# Mutations in a minibinder against GrpE

The target was protein GrpE from Alphaproteobacteria.

Target sequence: MTTQGARPKEQNEAETDSGPAEGQAAGGAAEGAAEGTAETALDPREAEILSLTVERDELKDRLLRALAEAENARKRAERDRRDAENFGATRLARDLLTVHDSLVRALESVDDRQRAEMGAFIEGIELTHRELLNAFARNRIEAVRPQPGDRFDPNLHQAMFEVPAPGAEPGTIVQVINEGFTIAGRLLRAAQVGVAAAAPAASDEPAEAGQAEDTPPA

Starting binder sequence: SREMIRQFLLKIAGYFKEDILRFERERREAADNGGDDDDLDELDGRIRINSIFYLIFLSIAASL

A model of the two together, with the target as the first chain:
């Protein structure tokens, strides 16, 4: 026979078997119904299991709330990061709009003599302006370009003034002062326009020529 | 002609200078009227970028 039958395992097994066989004492704890009969049907072990179960469920609820709060904080932080990125680019873009306006004013001031005598230089400036607009487009900055005759849209346009405009419908654009711009669909600057007022027909009547001693037009 | 180009560059610089002076006045008015720091910072940014372009065109004109 094997001489290895004296393993500690046999002693451990006896102890283990005694323990679970003394889980008859756990069965004796069930017998402890007599010991807990005065107040409760629970012996001390059953009361402890119930208490631990309640604690586990409370911790589980706290964990689930903490996970929900963490997810809400993460969503909030992601939204705030996106807004911060857009806000930074928006401020720079808004500052550059005045540069765009000045380049346009300069190019609009070019007369035929200047274009004939320095046309290549003027074309270089025109190319520079086009490249500025291309850079805007790459950064999702797009022009709002109303035309005379278009209806005024308070979501995209700013009326800088109203003028009597016989023959034009009130509330239509009669002049574009500066283009508007959007960034990523948000308004950077409304297009600055003049709109037709409800002009009285008399505002440009020839009968006022008989009173031309009034102020000359400015 | 070199002189015509110089005069055109000075005209462009002039537009930027006009804007600088306007924004400087607006900045002073906002500061006097209790404008908050964000409003003042926006005006300062516009002054700075228009000043850069003013100096660029002025310097090119001076080099001609």
């Amino acid at each position: 026979m094997t001489t290895q039958g004296a393993r500690p395992k046999e002693q451990n097994e006896a102890e283990t078997d005694s323990g679970p066989a003394e889980g008859q004492a756990a069965g004796g704890a069930a017998e402890g119904a007599a010991e807990g009969t005065a107040e409760t049907a629970l012996d001390p072990r059953e009361a402890e299991i119930l208490s631990l179960t309640v604690e586990r469920d409370e911790l589980k609820d706290r964990l689930l709330r903490a996970l929900a709060e963490a997810e809400n904080a993460r969503k909030r932080a992601e939204r705030d990061r996106r807004d911060a990125e857009n806000f930074g680019a928006t401020r720079l873009a808004r500052d550059l709009l005045t540069v765009h306006d000045s380049l346009v004013r300069a190019l609009e001031s070019v007369d035929d003599r200047q274009r004939a005598e320095m046309g290549a230089f003027i074309e270089g400036i025109e190319l520079t302006h086009r490249e500025l607009l291309n850079a805007f487009a790459r950064n999702r900055i797009e022009a709002v370009r109303p035309q005379p005759g278009d209806r005024f849209d308070p979501n995209l346009h700013q009326a800088m003034f109203e003028v009597p405009a016989p023959g034009a419908e009130p509330g239509t654009i009669v002049q574009v002062i500066n283009e508007g711009f959007t960034i990523a669909g948000r308004l950077l600057r409304a297009a600055q326009v003049g709109v037709a007022a409800a002009a009285p027909a008399a505002s440009d009547e020839p009968a006022e020529a008989g009173q031309a001693e009034d102020t000359p037009p400015a | 002609s070199r002189e015509m180009i110089r005069q055109f560059l000075l005209k462009i610089a002039g537009y930027f200078k006009e804007d600088i002076l306007r924004f400087e006045r607006e900045r002073r008015e906002a500061a006097d009227n209790g404008g908050d720091d964000d409003d003042l910072d926006e005006l300062d940014g516009r002054i700075r970028i228009n000043s850069i372009f003013y100096l660029i065109f002025l310097s090119i004109a001076a080099s001609l």

All structures and binding changes described here were computed predictions, not measurements.

## I5F, F23G and N50Q

When I5F, F23G and N50Q were applied to the starting sequence, contact with the target was predicted to weaken. Originally, Ile5 in the binder's first helix lay against target Met118 and Phe121. Binder Phe23, further along that helix, rested on target Thr98, which also formed a hydrogen bond with Asn50 of the binder's second helix.

The variant could not be placed reliably on the target, so its contacts were unknown. Glycine removes the aromatic ring and tends to destabilize helices, making F23G a plausible cause, but the three effects could not be separated. The starting design remained the parent sequence.

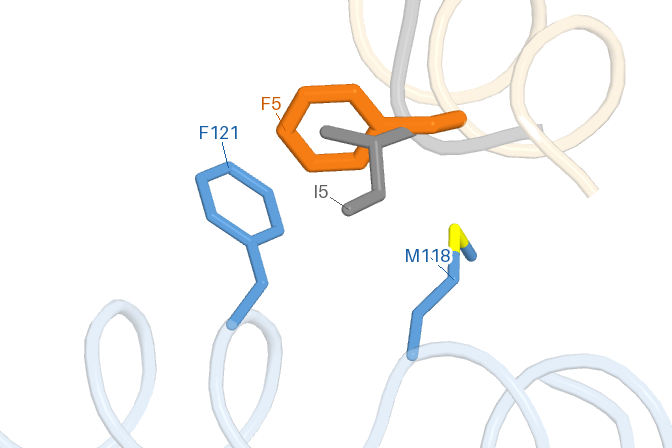
I5F is shown with the old side chain in gray, the new one in orange, and target Met118 and Phe121 in blue. Here and below, any dashes link polar atoms that lie close in one sampled model; the discussion ignores those that don't recur across predictions.

## I5E and R46K

With I5E and R46K adopted, the target was expected to be held more tightly. Binder Glu5 lay against target Met118 and Phe121, as isoleucine had, and Lys46 in the second helix kept the contact that arginine had made with target Asp95. Nearby, binder Met4 lost contact with target Met118.

Glutamate can rest its methylene groups on a nonpolar surface while leaving its charge in solvent, and lysine preserves a positive charge beside an aspartate. This chemistry suggested why the mutations were tolerated, but the contacts did not explain the gain. Both were carried forward into the parent sequence.

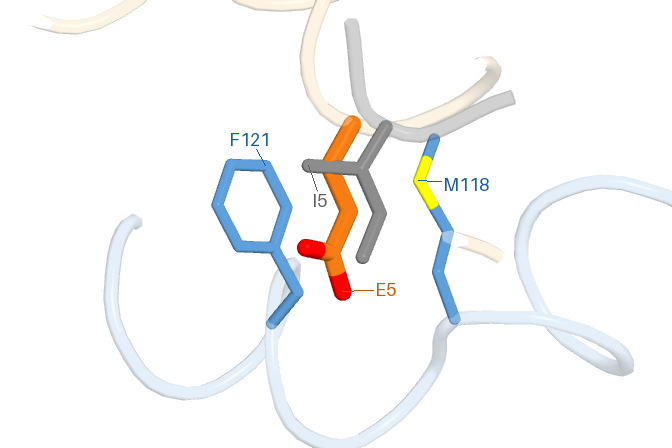
I5E is shown beside target Met118 and Phe121.

## M4D

M4D rendered the binder less potent in its predicted binding to the target. In the parent sequence, Met4 sat near the start of the first helix, against target Gln114 and Glu117. Aspartate replaced that packing with a negative charge close to the similarly charged Glu117. Repulsion and the loss of a long, flexible side chain probably both contributed, and methionine was retained.

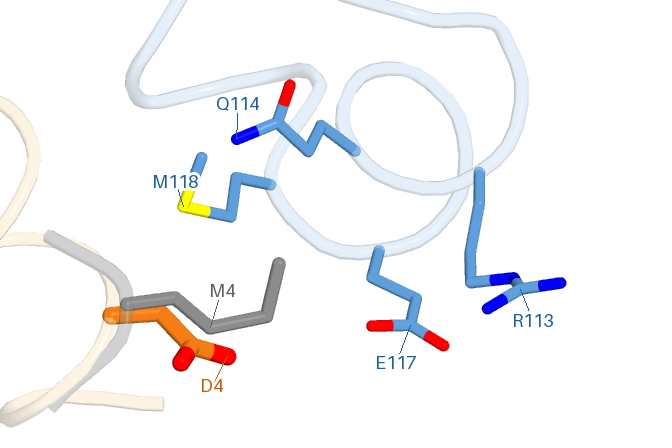
M4D is shown with target Arg113, Gln114, Glu117 and Met118.

## Y15S

When Y15S was introduced, the modelled association with the target weakened. Tyr15, midway along the binder's first helix, had covered target Ser102, Arg105 and Ala106. Serine instead formed hydrogen bonds with the first two of these. The salt bridge between binder Glu18 and target Arg105 disappeared, while binder Met4 regained contact with target Met118.

The new hydrogen bonds apparently did not compensate for the fit of the tyrosine ring and the neighboring ion pair. The mutation was not kept.

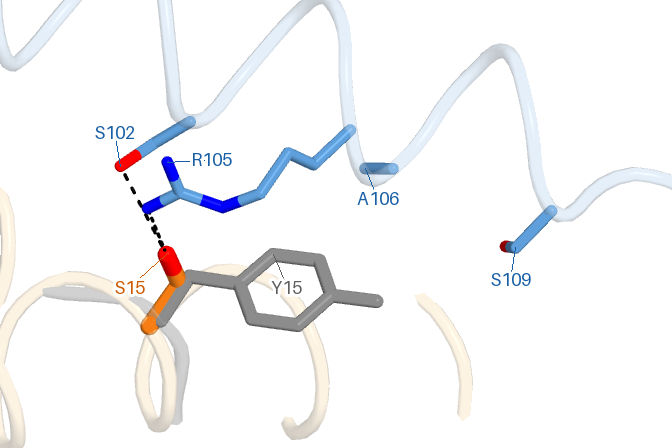
Y15S is shown with target Ser102, Arg105, Ala106 and Ser109.

## E18T, F23L and N50S

A variant carrying E18T, F23L and N50S was predicted to hold the target more weakly than the parent sequence did. Binder Glu18 had paired with target Arg105, and binder Phe23 had rested on target Thr98, but neither Thr18 nor Leu23 made a lasting contact. Binder Ser50 preserved the hydrogen bond to target Thr98, although its neighbor Ile49 lost contact with target Leu96.

The smaller side chains at positions 18 and 23 probably fell short of their partners, but the cost could not be assigned to any one mutation. None was carried forward.

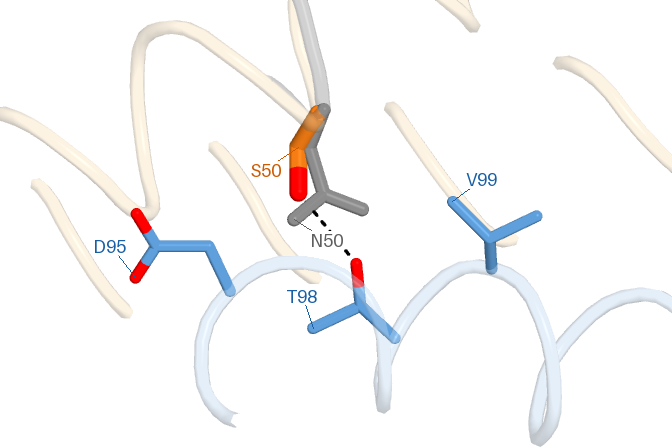
N50S is shown with target Asp95, Thr98 and Val99.

## Y15Q and N50Y

Y15Q and N50Y together made the design a far less potent binder in the prediction. No dependable bound arrangement emerged, leaving only the earlier contacts to interpret. Glutamine removed the ring that had covered target Ser102, Arg105 and Ala106, while tyrosine added bulk where binder Asn50 had hydrogen-bonded to target Thr98. Lost packing, crowding or both may have disrupted the interface. The parent sequence was unchanged.

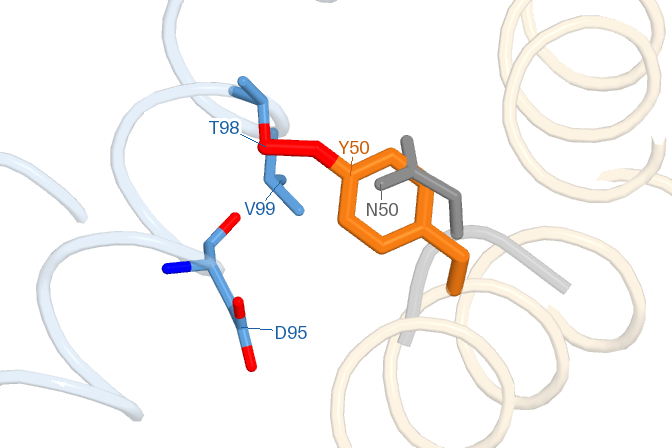
N50Y is shown beside target Asp95, Thr98 and Val99.

## M4F and F16H

When M4F and F16H were applied, computed binding weakened greatly. Binder Met4 had touched target Gln114 and Glu117, whereas Phe4 reached Gln114, Met118, Phe121 and Ile122. At the same time, binder Phe8 lost contact with target Met118. Binder His16 stayed against target Val99 and Ser102, as phenylalanine had, and the salt bridge to target Arg105 passed from binder Glu18 to Asp19.

Phe4 may have competed with Phe8 for the same nonpolar patch, and the more polar histidine may have been a poor partner for valine. The variant did not distinguish these explanations, and both mutations were dropped.

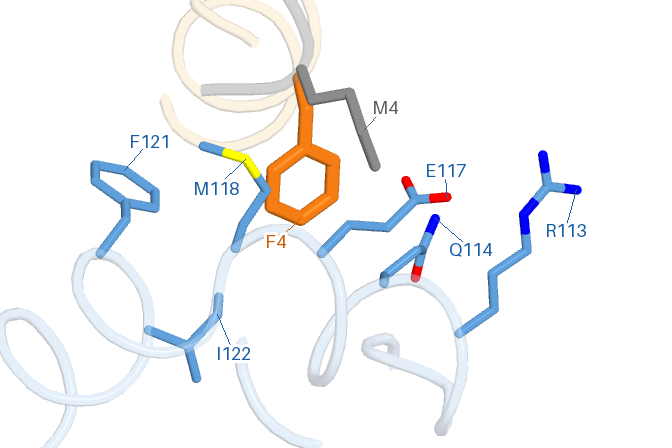
M4F is shown with target Arg113, Gln114, Glu117, Met118, Phe121 and Ile122.

## F8R and G45A

With F8R and G45A in place, the target was expected to be held far more weakly. In the parent sequence, Phe8 of the first helix occupied a hydrophobic patch formed by target Ala106, Val110, Met118, Phe121, Ile122 and Ile125. Gly45, in the binder's second helix, only grazed target Asp95.

The position of the variant on the target was uncertain. Placing a charged arginine among nonpolar residues seemed the likelier cause, although an effect of G45A could not be excluded. Neither mutation was retained.

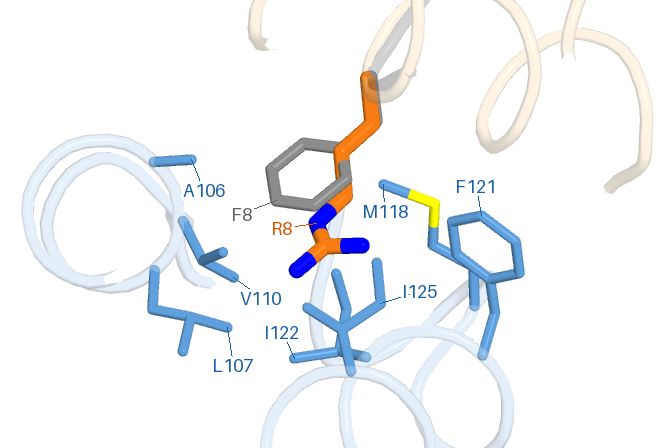
F8R is shown with the variant overlaid on the parent's pose, among target Ala106, Leu107, Val110, Met118, Phe121, Ile122 and Ile125.

## F53Y

F53Y lowered the binder's predicted potency toward the target. Phe53 in the second helix had rested against target Val99, and tyrosine did the same, while binder Met4 gained contact with target Met118. The contacts therefore did not account for the decline. One possibility was that the added hydroxyl shed water beside the nonpolar valine without finding a hydrogen-bonding partner. Phenylalanine was kept.

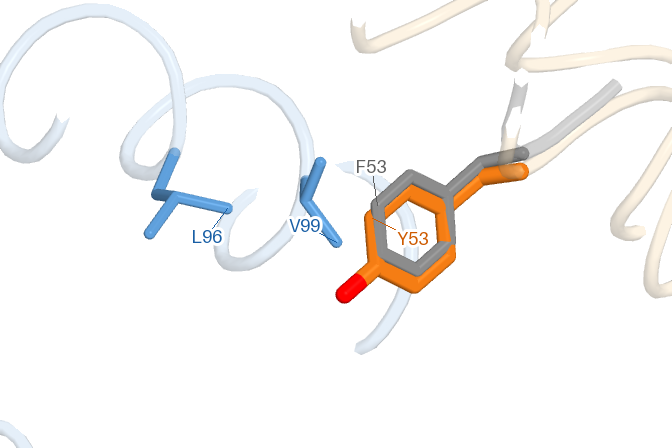
F53Y is shown with target Leu96 and Val99.

## L9A

When L9A was applied, contact with the target was predicted to strengthen. Leu9 in the binder's first helix had pressed against target Phe121, which alanine only brushed. Binder Ile60 and Leu64, near the C terminus, now reached that ring, and binder Met4 again touched target Met118.

Trimming the side chain may have let the end of the second helix settle against the target, exchanging one local contact for broader packing. L9A became part of the parent sequence.

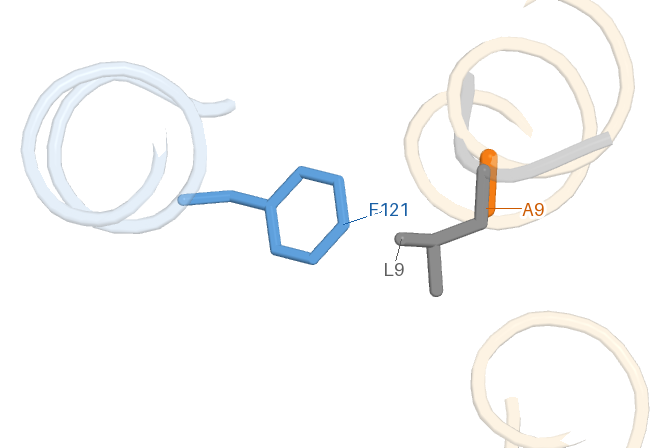
L9A is shown beside target Phe121.

## D19N, L43Y and K46R

D19N, L43Y and K46R rendered the binder more potent in its modelled binding. Asn19 in the first helix kept the hydrogen bond that aspartate had made to target Ser102. In the second helix, position 43 had no persistent target contact as either leucine or tyrosine, and the restored Arg46 lay against target Asp95, as lysine had. Binder Leu64 lost contact with target Phe121.

These contacts offered no clear reason for the improvement, and no single mutation could be credited. All three entered the parent sequence, returning position 46 to its starting residue.

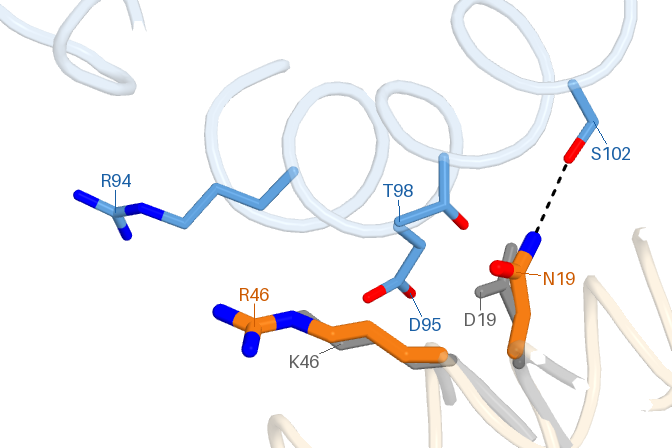
K46R and D19N are shown with target Arg94, Asp95, Thr98 and Ser102.

## K11I

With K11I adopted, the predicted hold on the target was weaker. Lys11 in the binder's first helix had formed a hydrogen bond with target Ser109, whereas isoleucine made no sustained contact. Target Ile125 also changed partners, gaining binder Phe8 and losing binder Phe57. A shorter, nonpolar side chain cannot replace the hydrogen bond of lysine's amino group, which probably contributed to the decline. Lysine was retained.

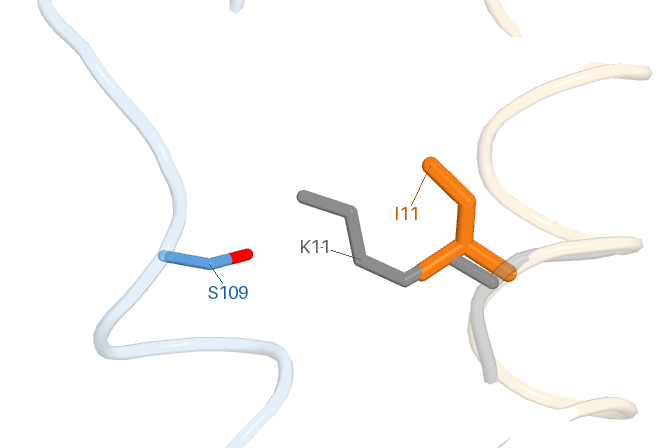
K11I is shown beside target Ser109.

## Y15W

Y15W left the binder with far lower predicted potency. Tryptophan still lay against target Arg105 and Ala106 but lacked tyrosine's contact with target Ser102. Once again, target Ile125 contacted binder Phe8 instead of Phe57.

The larger ring system may have fitted poorly and shifted the binder on the target. Taken with the serine and glutamine variants, this suggested that the site favored the particular shape of tyrosine, and that aromatic character alone was insufficient. The mutation was not carried forward.

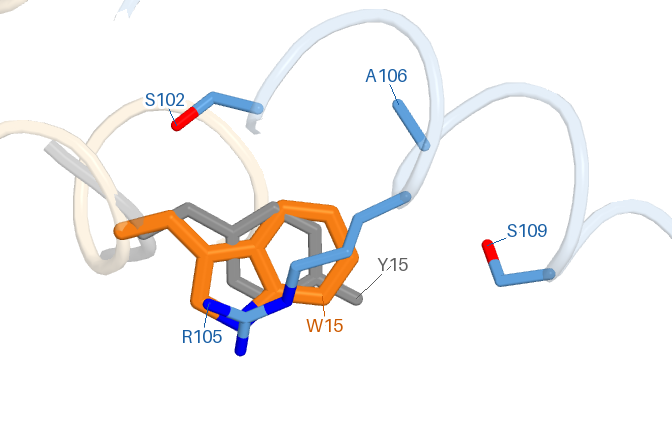
Y15W is shown with target Ser102, Arg105, Ala106 and Ser109.

## F16S and D41I

When F16S and D41I were introduced, predicted binding weakened sharply. Binder Phe16 had covered target Val99 and Ser102, while Asp41 in the second helix had made only marginal contact with target Arg91. The variant had no well-defined placement on the target.

Loss of the phenyl ring was the more plausible cause and was consistent with the earlier histidine variant. However, position 16 was never mutated alone, and D41I also removed a negative charge near an arginine. Both mutations were discarded.

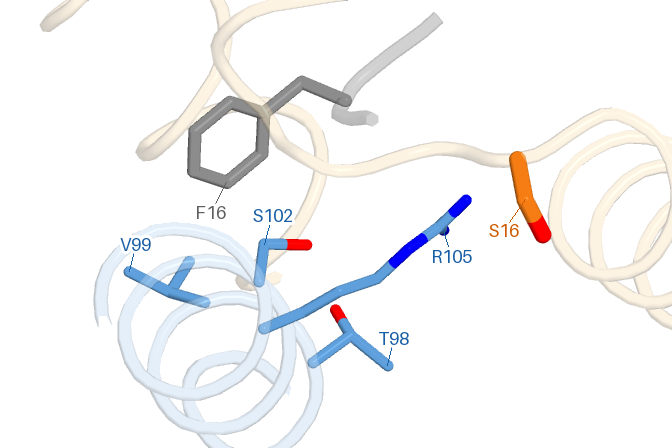
F16S is shown with the variant overlaid on the parent's pose, beside target Thr98, Val99, Ser102 and Arg105.

## D41E

With D41E in place, the target was expected to be held about as tightly as before. Like aspartate, binder Glu41 only skimmed target Arg91. Lengthening the side chain while keeping its charge apparently mattered little at this edge of the interface, and the parent sequence was left as it stood.

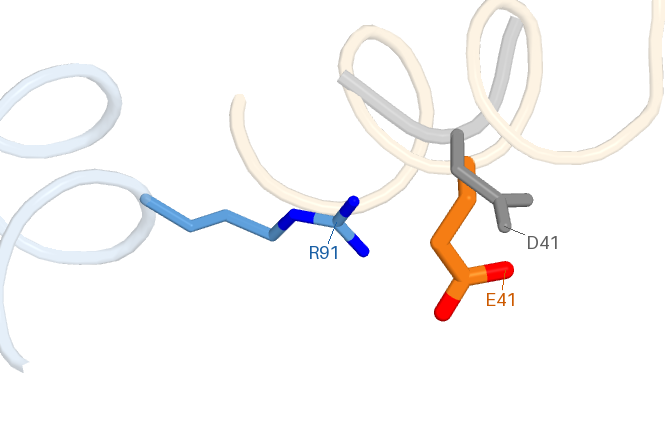
D41E is shown beside target Arg91.

## I5E, L9A, D19N and L43Y combined

The best design overall was the last parent sequence, which differed from the start by I5E, L9A, D19N and L43Y. Its predicted binding was far better than that of the starting design, and its interface was modelled with confidence.

Final binder sequence: SREMERQFALKIAGYFKENILRFERERREAADNGGDDDDLDEYDGRIRINSIFYLIFLSIAASL

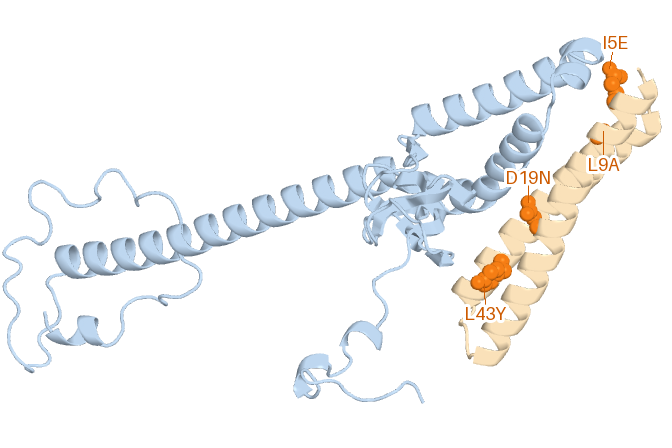
The whole final complex is shown with the target in pale blue, the binder in pale orange, and side chains that differ from the start as orange spheres.

## What the predictions favored

The predictions favored nonpolar coverage of the target's hydrophobic surface. Binder Phe8 lay against target Ala106, Val110, Met118 and Phe121, supported by binder Met4, Ile12, Phe57 and Ile60. A small alanine was preferred to leucine at binder position 9, apparently leaving room for the second helix. Phenylalanine was favored at binder positions 16 and 53, both against target Val99, and tyrosine at position 15, over target Ser102, Arg105 and Ala106.

Polar partners completed the preferred interface. Binder Lys11, Asn19 and Asn50 hydrogen-bonded to target Ser109, Ser102 and Thr98, respectively, and binder Glu18 paired with target Arg105. Binder Phe23 rested on target Thr98, while binder Arg46 and Ile49 met target Asp95.

Single mutations argued against an acidic residue at binder position 4, near target Glu117, and against isoleucine at 11, serine or tryptophan at 15, and an added hydroxyl at 53. Combined mutations suggested, with less certainty about each position, that a binder should also avoid charged or polar replacements for Phe8 and Phe16, and smaller side chains in place of Glu18 and Phe23.